# Fitting an antibody to a RidA family protein

The surface this binder covers on its target, a RidA family protein from Pseudomonadota, is built mostly from helices, with smaller contributions from loops and a strand. It mixes nonpolar side chains with polar and charged ones. The binder is an antibody Fv, made of a heavy and a light variable domain.

Target sequence: MNKQHSTGIAEHVGRYADAVEAPAGSRWLYTAGTPGMRADGTLPSDITGQTELAWSNIMTALDKAGMTAADIVKMTHYLVNPADLAACVAVRSRVLGELRPASMLMVVAALPRPDFLVEVEVVAARAAT

Starting antibody: VH: QVQLVQSGAEVKKPGASVKVSCKGSGYIIKDYYTHWVRQAPGQRLEWIGEISPFFRTRKYNQKFKGRVTLTVDISASTAYMELSSLRSEDTAVYYCARELMIGPHIFFDIWGQGTLVTVSS VL: DVVMTQSPLSLPVTPGEPASISCRSSQSLENGEGVAQLNWYLQKPGQSPQLLIYGVSNRASGVPDRFSGSGSGTDFTLKISRVEAEDVGVYYCMQMNHSPHTFGQGTKVEIK

Structure prediction before any mutation:
Amino acid sequence: MNKQHSTGIAEHVGRYADAVEAPAGSRWLYTAGTPGMRADGTLPSDITGQTELAWSNIMTALDKAGMTAADIVKMTHYLVNPADLAACVAVRSRVLGELRPASMLMVVAALPRPDFLVEVEVVAARAAT
Amino acid sequence: QVQLVQSGAEVKKPGASVKVSCKGSGYIIKDYYTHWVRQAPGQRLEWIGEISPFFRTRKYNQKFKGRVTLTVDISASTAYMELSSLRSEDTAVYYCARELMIGPHIFFDIWGQGTLVTVSS
Amino acid sequence: DVVMTQSPLSLPVTPGEPASISCRSSQSLENGEGVAQLNWYLQKPGQSPQLLIYGVSNRASGVPDRFSGSGSGTDFTLKISRVEAEDVGVYYCMQMNHSPHTFGQGTKVEIK
């Protein structure tokens, strides 16, 4: 079982763990940077729609690996507009509920395509049976 | 136009189960959270649970853990709530509601008309 | 569970006069990164609840500007600047920041 560690910082910032430790012998899943893109290559024009699709794509990857959101040890959100932060966090909260992986959220100068408002990547770990 | 239409009233005996349907029209049910809420006579509204086919998540109020099952039939555009091991205190009007998100805010924008479930011996 | 406490529970009003309903949460509805998910619903006699206010202070579509919401942290208020006969019913606050989502007891507004 993944173990959360507190440094006392996250409680002042947001709903995530300061650190998450995976046990020895865990199997690992690393996603690519995941845009809010549909299977046909199109994207919603708004931050909420793109963040929802990015997380749906992440959940698909977890499901195919026999994992759930509870197995996420680290998540990273990349935004291009600081004004989009609250909407992005709202989606994250709906998906994760009370789950608290380690988290990075940053606003970057650009993403690989001008129509990407957000990308998400996660690292997940599940202990061997 | 968006609307939610629920199945008709039900009378059940203690120990039975009930399955309430909630048909959504005017939107794609797969893309939204559907919530279930009940109201016993003269009591406050009580949240039962939520389901998202989009995120593949279900959450239940622990008060109902083990007795409630939420499902969605995407092709029929219909959400279902099944409550088992019924007791007289489960007598209530049961509502479905759609969650909408605008910016960072979430809320129930459309509610079904309600389904009265009466549990009596 | 986050307990939502409304005051008053019964509010008889004369038409044309103001009304104010308090809602207090047992925990803060804000966490630094998120916003308060505090919503107000009106349940008119014999009807389903309907949305009035979302996100503390935003009026839902079609809601008259005599309704306003305010507050932060644990303390929230719904105000009706001039009560009309059509405003009778039970008003509920609801939080969605914490699982399970919880409602207040309701405030019954009625014409006296």

Residues are numbered sequentially along each chain, not by an antibody convention. Every structure and binding outcome here comes from computational prediction rather than measurement.

Each design makes one or more replacements in the incumbent, the best design so far, and is compared with it. The first incumbent is the starting antibody, which cannot be placed reliably on the target.

## The heavy-chain loops

Design 1. Claim: heavy I106→R, in CDR-H3, makes a better binder than the incumbent. Agree or disagree?

Prediction: Disagree; it is expected to bind worse. A branched hydrocarbon gives way to a long, positively charged side chain. Neither version has a dependable pose, so contacts cannot explain the loss. Heavy I106 stays.

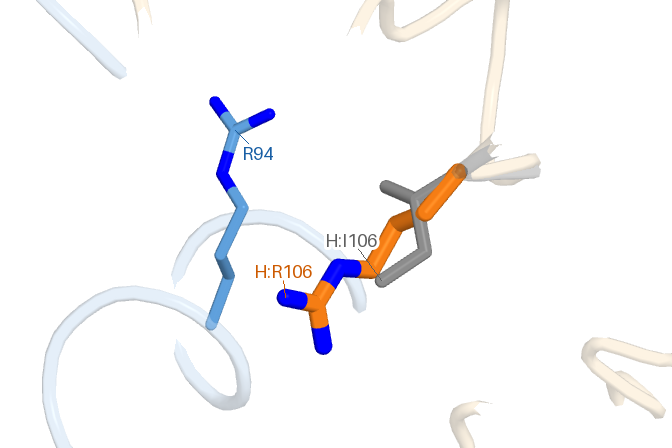
Heavy I106→R with target R94, showing the old side chain in gray, the new one in orange and the target residue in blue. Throughout, dashed lines are the polar contacts of just the one model drawn; some don't hold up in repeat predictions, and the text doesn't count them.

Design 2. Would heavy Y33→R, in CDR-H1, tighten or loosen the grip on the target?

Prediction: Loosen it. Arginine removes an aromatic ring and adds a charge. Either change could matter, but the antibody's placement remains too uncertain to say which. The incumbent stands.

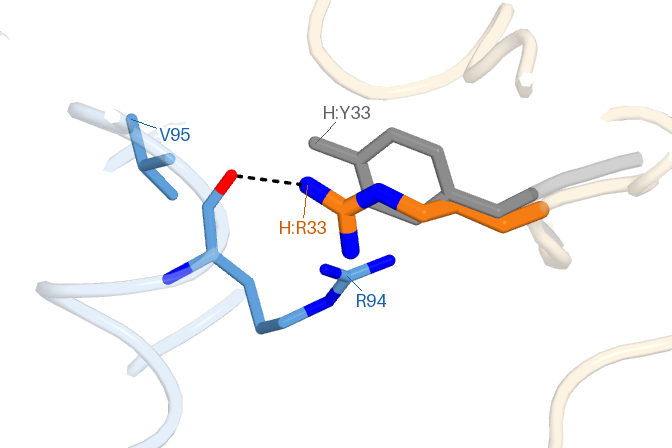
Heavy Y33→R, with target R94 and V95.

Design 3. Up, down or flat: how does heavy R56→S, in CDR-H2, affect binding?

Prediction: Down. Serine has neither the reach nor the charge of arginine, although without a settled pose no lost partner can be identified. Heavy R56 is kept.

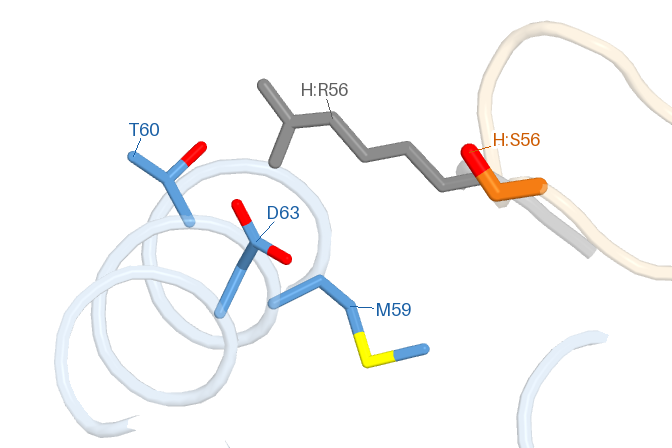
Heavy R56→S, with target M59, T60 and D63.

Design 4. Is the heavy E99→Q variant, altered in CDR-H3, predicted to bind more strongly?

Prediction: No, it appears to bind more weakly. Glutamine is nearly the same size as glutamate but neutral, which suggests that the charge is useful. There is no trustworthy pose to confirm this, and the starting antibody remains the incumbent.

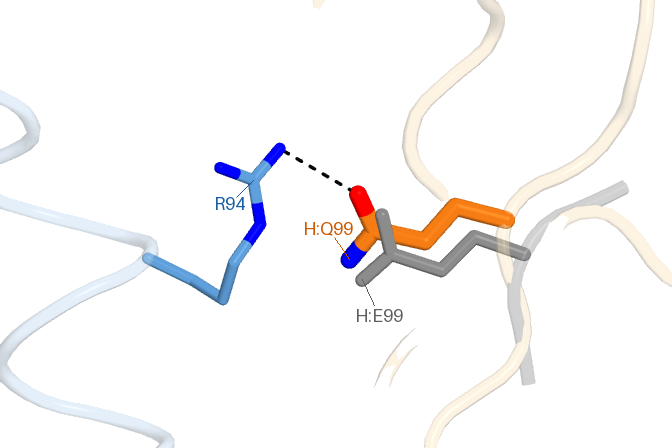
Heavy E99→Q, with target R94.

## Both chains and the helical face

Design 5. Would you expect heavy Y33→F in CDR-H1, together with light E33→L in CDR-L1, to loosen the antibody's hold?

Prediction: No, the pair tightens it greatly. The antibody now takes a well-defined position, with heavy F33 against target R94 and light L33 against target V89.

Phenylalanine keeps tyrosine's ring without its hydroxyl, offering a flat surface to the long arginine side chain. Leucine suits a nonpolar valine, whereas burying glutamate there would mean stripping water from a charge. Both are plausible reasons, but neither replacement is tested alone. This design becomes the incumbent.

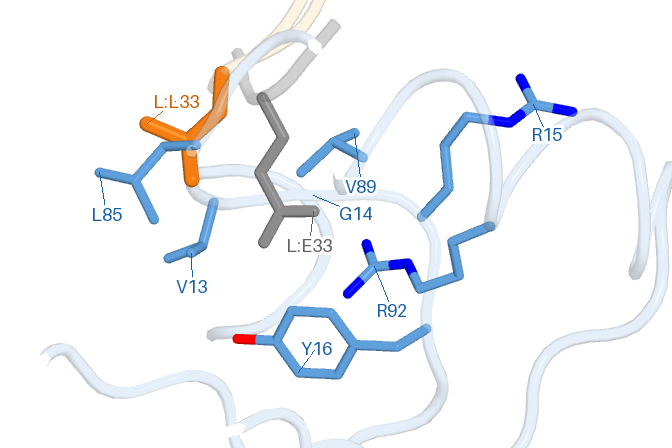
Light E33→L, with target residues including R15, L85, V89 and R92.

Design 6. If the incumbent acquires heavy P104→W in CDR-H3 and light H101→W in CDR-L3, which way does binding move?

Prediction: Far downward, most likely. In the incumbent, heavy P104 rests on target A86, and light H101 grazes target R94. With two bulky tryptophans, the defined pose disappears. Crowding is a possible cause, though this pair cannot show at which site. Neither replacement is kept.

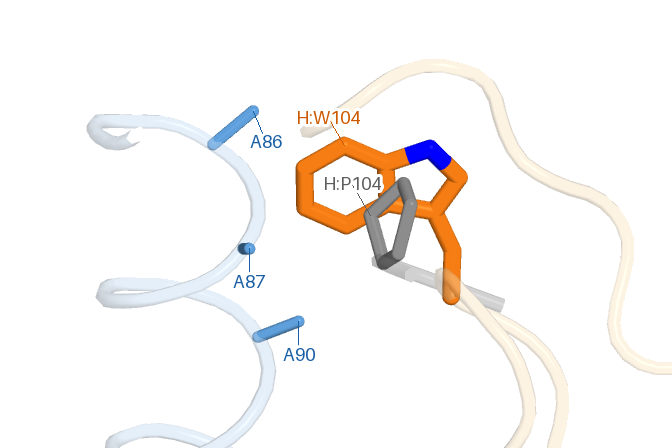
Heavy P104→W, with target A86, A87 and A90.

## CDR-H2 and CDR-H3 on the helices

Design 7. Claim: heavy F55→H, in CDR-H2, improves on the incumbent. Agree or disagree?

Prediction: Disagree; modelled binding is much worse. Heavy F55 nestles against target E52, W55 and V95, while the histidine variant has no reliable placement. Histidine is also aromatic, but smaller and more polar, so this patch seems to need a hydrophobic ring. Phenylalanine stays.

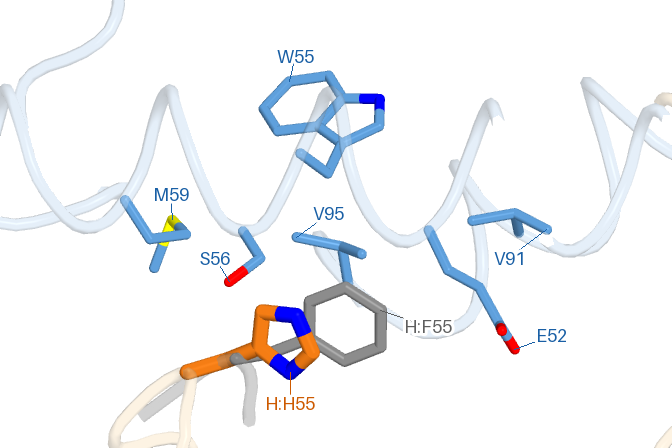
Heavy F55→H laid onto the incumbent's pose, with target residues including E52, W55 and V95.

Design 8. Would heavy M101→S, in CDR-H3, strengthen or weaken the grip?

Prediction: Weaken it. The flexible methionine fits against target T48, A90, V91 and R94, whereas serine only brushes target T48, E52 and R94. The salt bridge between heavy E50 and target R94 also disappears, so methionine may both fill space and steady a neighboring charge pair. It is retained.

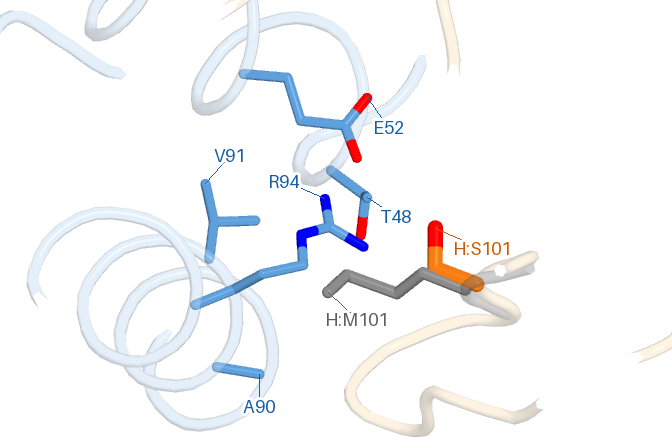
Heavy M101→S, with target T48, E52, A90, V91 and R94.

Design 9. Up, down or flat: what do heavy E50→A in CDR-H2 and heavy G103→L in CDR-H3 do to binding?

Prediction: Sharply down. In the incumbent, heavy E50 pairs with target R94, and heavy G103 lightly touches target T48 and A87. The variant's pose is uncertain. Alanine cannot form the salt bridge, and leucine may crowd the helices or restrict a bend that glycine allows. These effects cannot be separated, and both replacements are dropped.

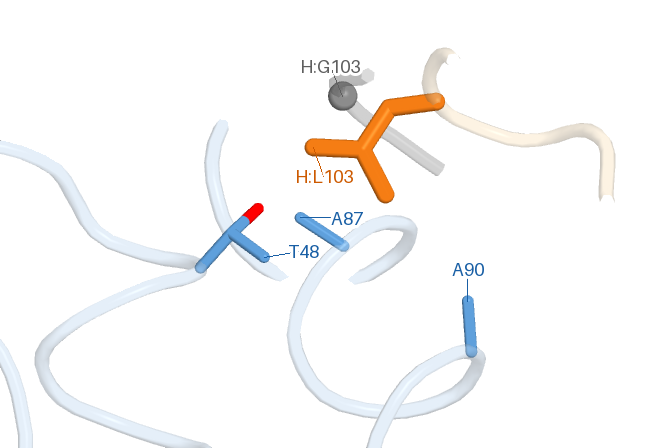
Heavy G103→L, with target T48, A87 and A90.

Design 10. Is heavy P104→W on its own predicted to give stronger binding?

Prediction: No, binding appears far weaker. Exchanging the proline that sits on target A86 is enough to unsettle the pose without any light-chain change. Proline is compact and constrains the backbone, so tryptophan may be too large for the spot or may let CDR-H3 change shape. The incumbent is unchanged, and the separate effect of light H101→W remains unknown.

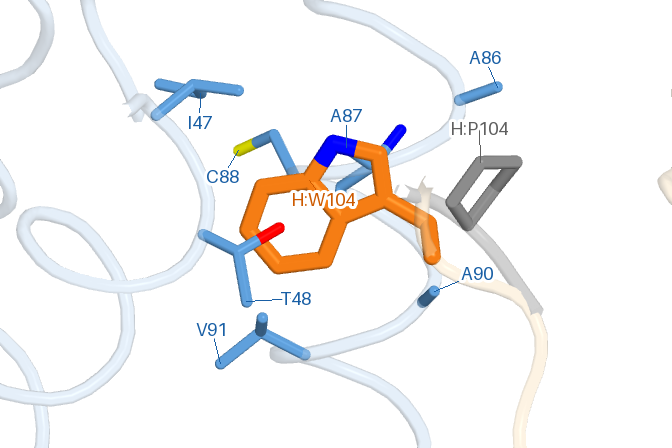
Heavy P104→W laid onto the incumbent's pose, with target residues including T48, A86, A87 and A90.

## The CDR-L1 and CDR-H2 contacts

Design 11. Would you expect light G34→I, in CDR-L1, to loosen the hold?

Prediction: No, it tightens it. Glycine makes only glancing contact with target V89, while isoleucine lies against R15 in a target loop. Light L33 also gains contact with target L85, although light S99 loses its contact with target E98. A side chain that reaches the target, along with the neighboring leucine's added packing, probably outweighs that loss. This design is the new incumbent.

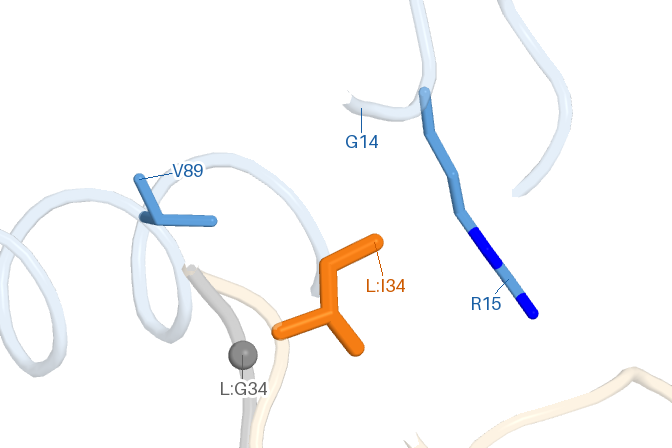
Light G34→I, with target G14, R15 and V89.

Design 12. Suppose the incumbent acquires heavy F54→S, in CDR-H2. In which direction does binding move?

Prediction: Upward, most likely. Phenylalanine presses against target E52, L53 and S56, whereas serine just skims target S56 and M59. That reduced contact does not itself explain a gain. However, heavy R56 now lies against target M59, so removing the ring may let the loop settle more favorably. Heavy S54 is carried forward.

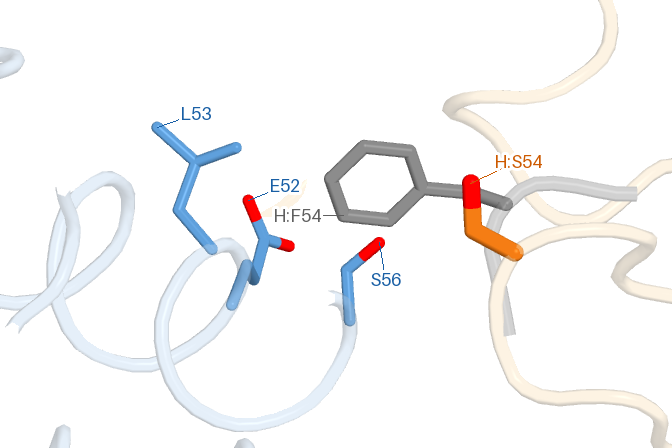
Heavy F54→S, with target E52, L53 and S56.

Design 13. Claim: light N31→D plus light I34→D, both in CDR-L1, makes a better binder. Agree or disagree?

Prediction: Disagree; it comes out about equal. Light N31 has no consistent partner, and light I34 leans on target R15. Both new aspartates form salt bridges with that arginine, and light D34 also hydrogen-bonds to target S93, but light L33 loses target L85. The polar gains may only repay the lost packing and the cost of taking charges out of water. The incumbent stays.

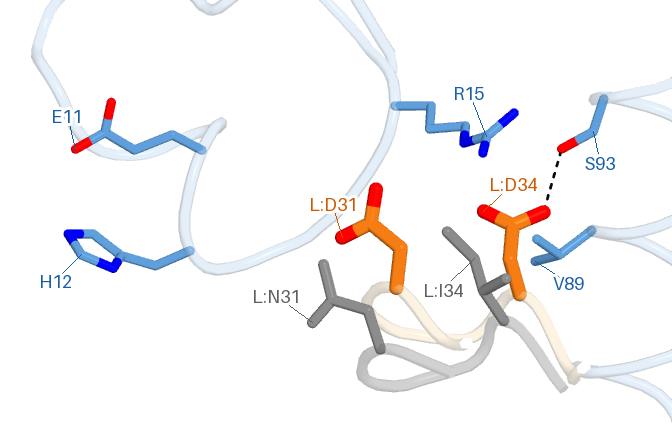
Light N31→D and I34→D, with target residues including R15, V89 and S93.

Design 14. Would light I34→M tighten or loosen the grip?

Prediction: Neither, likely. Methionine lies against target V89 and S93 in place of isoleucine's contact with target R15. One patch of packing seems to be worth about as much as the other, and light I34 is kept.

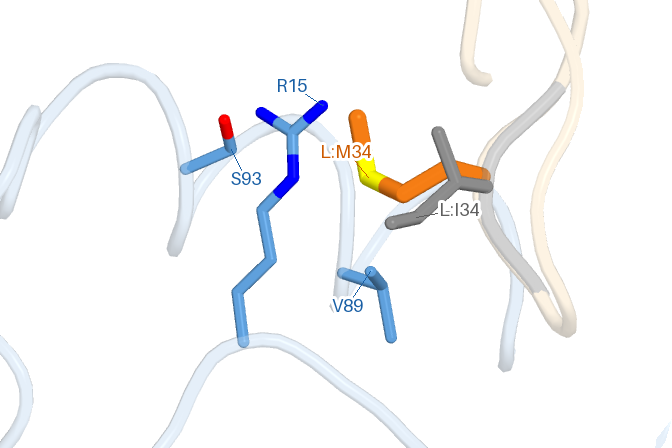
Light I34→M, with target R15, V89 and S93.

Design 15. Up, down or flat: how does heavy R56→S combined with light L33→F affect binding?

Prediction: Down, by a large margin. Heavy R56 lies along target M59 and forms a salt bridge with target D63, while serine finds no steady partner. Light L33 meets both target L85 and V89, but phenylalanine keeps only L85. Heavy R56→S is also unfavorable in the starting antibody, so it probably contributes here, though the share due to light L33→F is unknown. Neither is adopted.

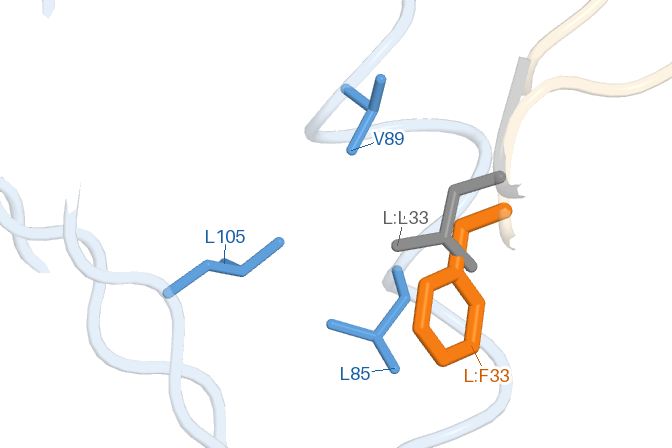
Light L33→F, with target L85, V89 and L105.

Design 16. Is a variant with heavy E50→L and heavy S54→Y, both in CDR-H2, predicted to bind more strongly?

Prediction: No, it appears to bind much more weakly. Its position on the target is no longer clear. Leucine cannot replace the salt bridge from heavy E50 to target R94, and tyrosine restores a large ring where serine scarcely meets target S56 and M59. Either could be responsible, and the incumbent stands.

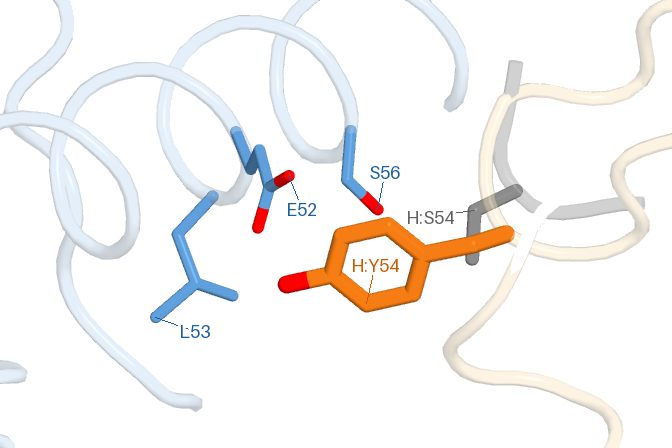
Heavy S54→Y, with target E52, L53 and S56.

## The whole interface

Design 12 is the best overall, with predicted binding far better than that of the starting antibody. It carries heavy Y33→F, heavy F54→S, light E33→L and light G34→I.

Its sequence: VH: QVQLVQSGAEVKKPGASVKVSCKGSGYIIKDYFTHWVRQAPGQRLEWIGEISPSFRTRKYNQKFKGRVTLTVDISASTAYMELSSLRSEDTAVYYCARELMIGPHIFFDIWGQGTLVTVSS VL: DVVMTQSPLSLPVTPGEPASISCRSSQSLENGLIVAQLNWYLQKPGQSPQLLIYGVSNRASGVPDRFSGSGSGTDFTLKISRVEAEDVGVYYCMQMNHSPHTFGQGTKVEIK

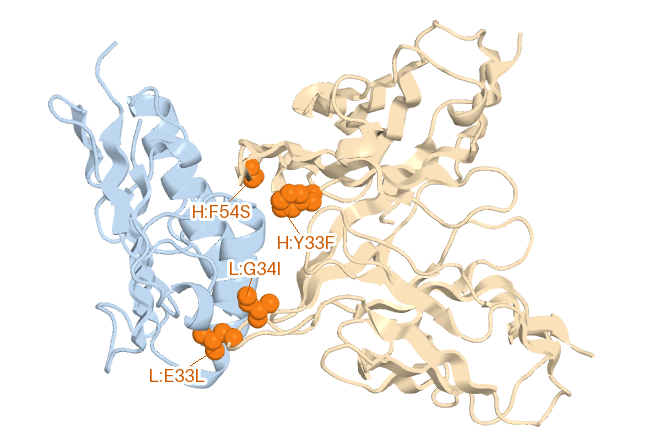
The final complex, with the target in pale blue, the binder in pale orange and the side chains that differ from the start as orange spheres.

The predictions favor a binder that surrounds target R94 with both charge and nonpolar surface. Heavy E50 and E99 supply salt bridges, while heavy F33 and I106 pack against the arginine.

On the rest of the helical face, they favor hydrophobic side chains of suitable size. Heavy F55 meets target E52, W55 and V95, heavy M101 spans target T48, A90 and V91, and light L33 covers target L85 and V89. Compact residues appear to suit the middle of CDR-H3, where the heavy G103 backbone hydrogen-bonds to target T48 and heavy P104 rests on target A86 and A87.

Basic side chains match the target's acids, with heavy R56 paired to target D63 and heavy K59 to target E98. Target R15 receives a backbone hydrogen bond from light N97 and packing from light I34. That last position seems tolerant, since methionine fares about as well, as does aspartate when accompanied by light D31.

The predictions favor small serine over phenylalanine at heavy 54. They argue against arginine at heavy 33 or 106, histidine at heavy 55, serine at heavy 101 and tryptophan at heavy 104. They also discourage removing the charge at heavy 56 or 99, and probably at heavy 50, although that position is only ever changed alongside another.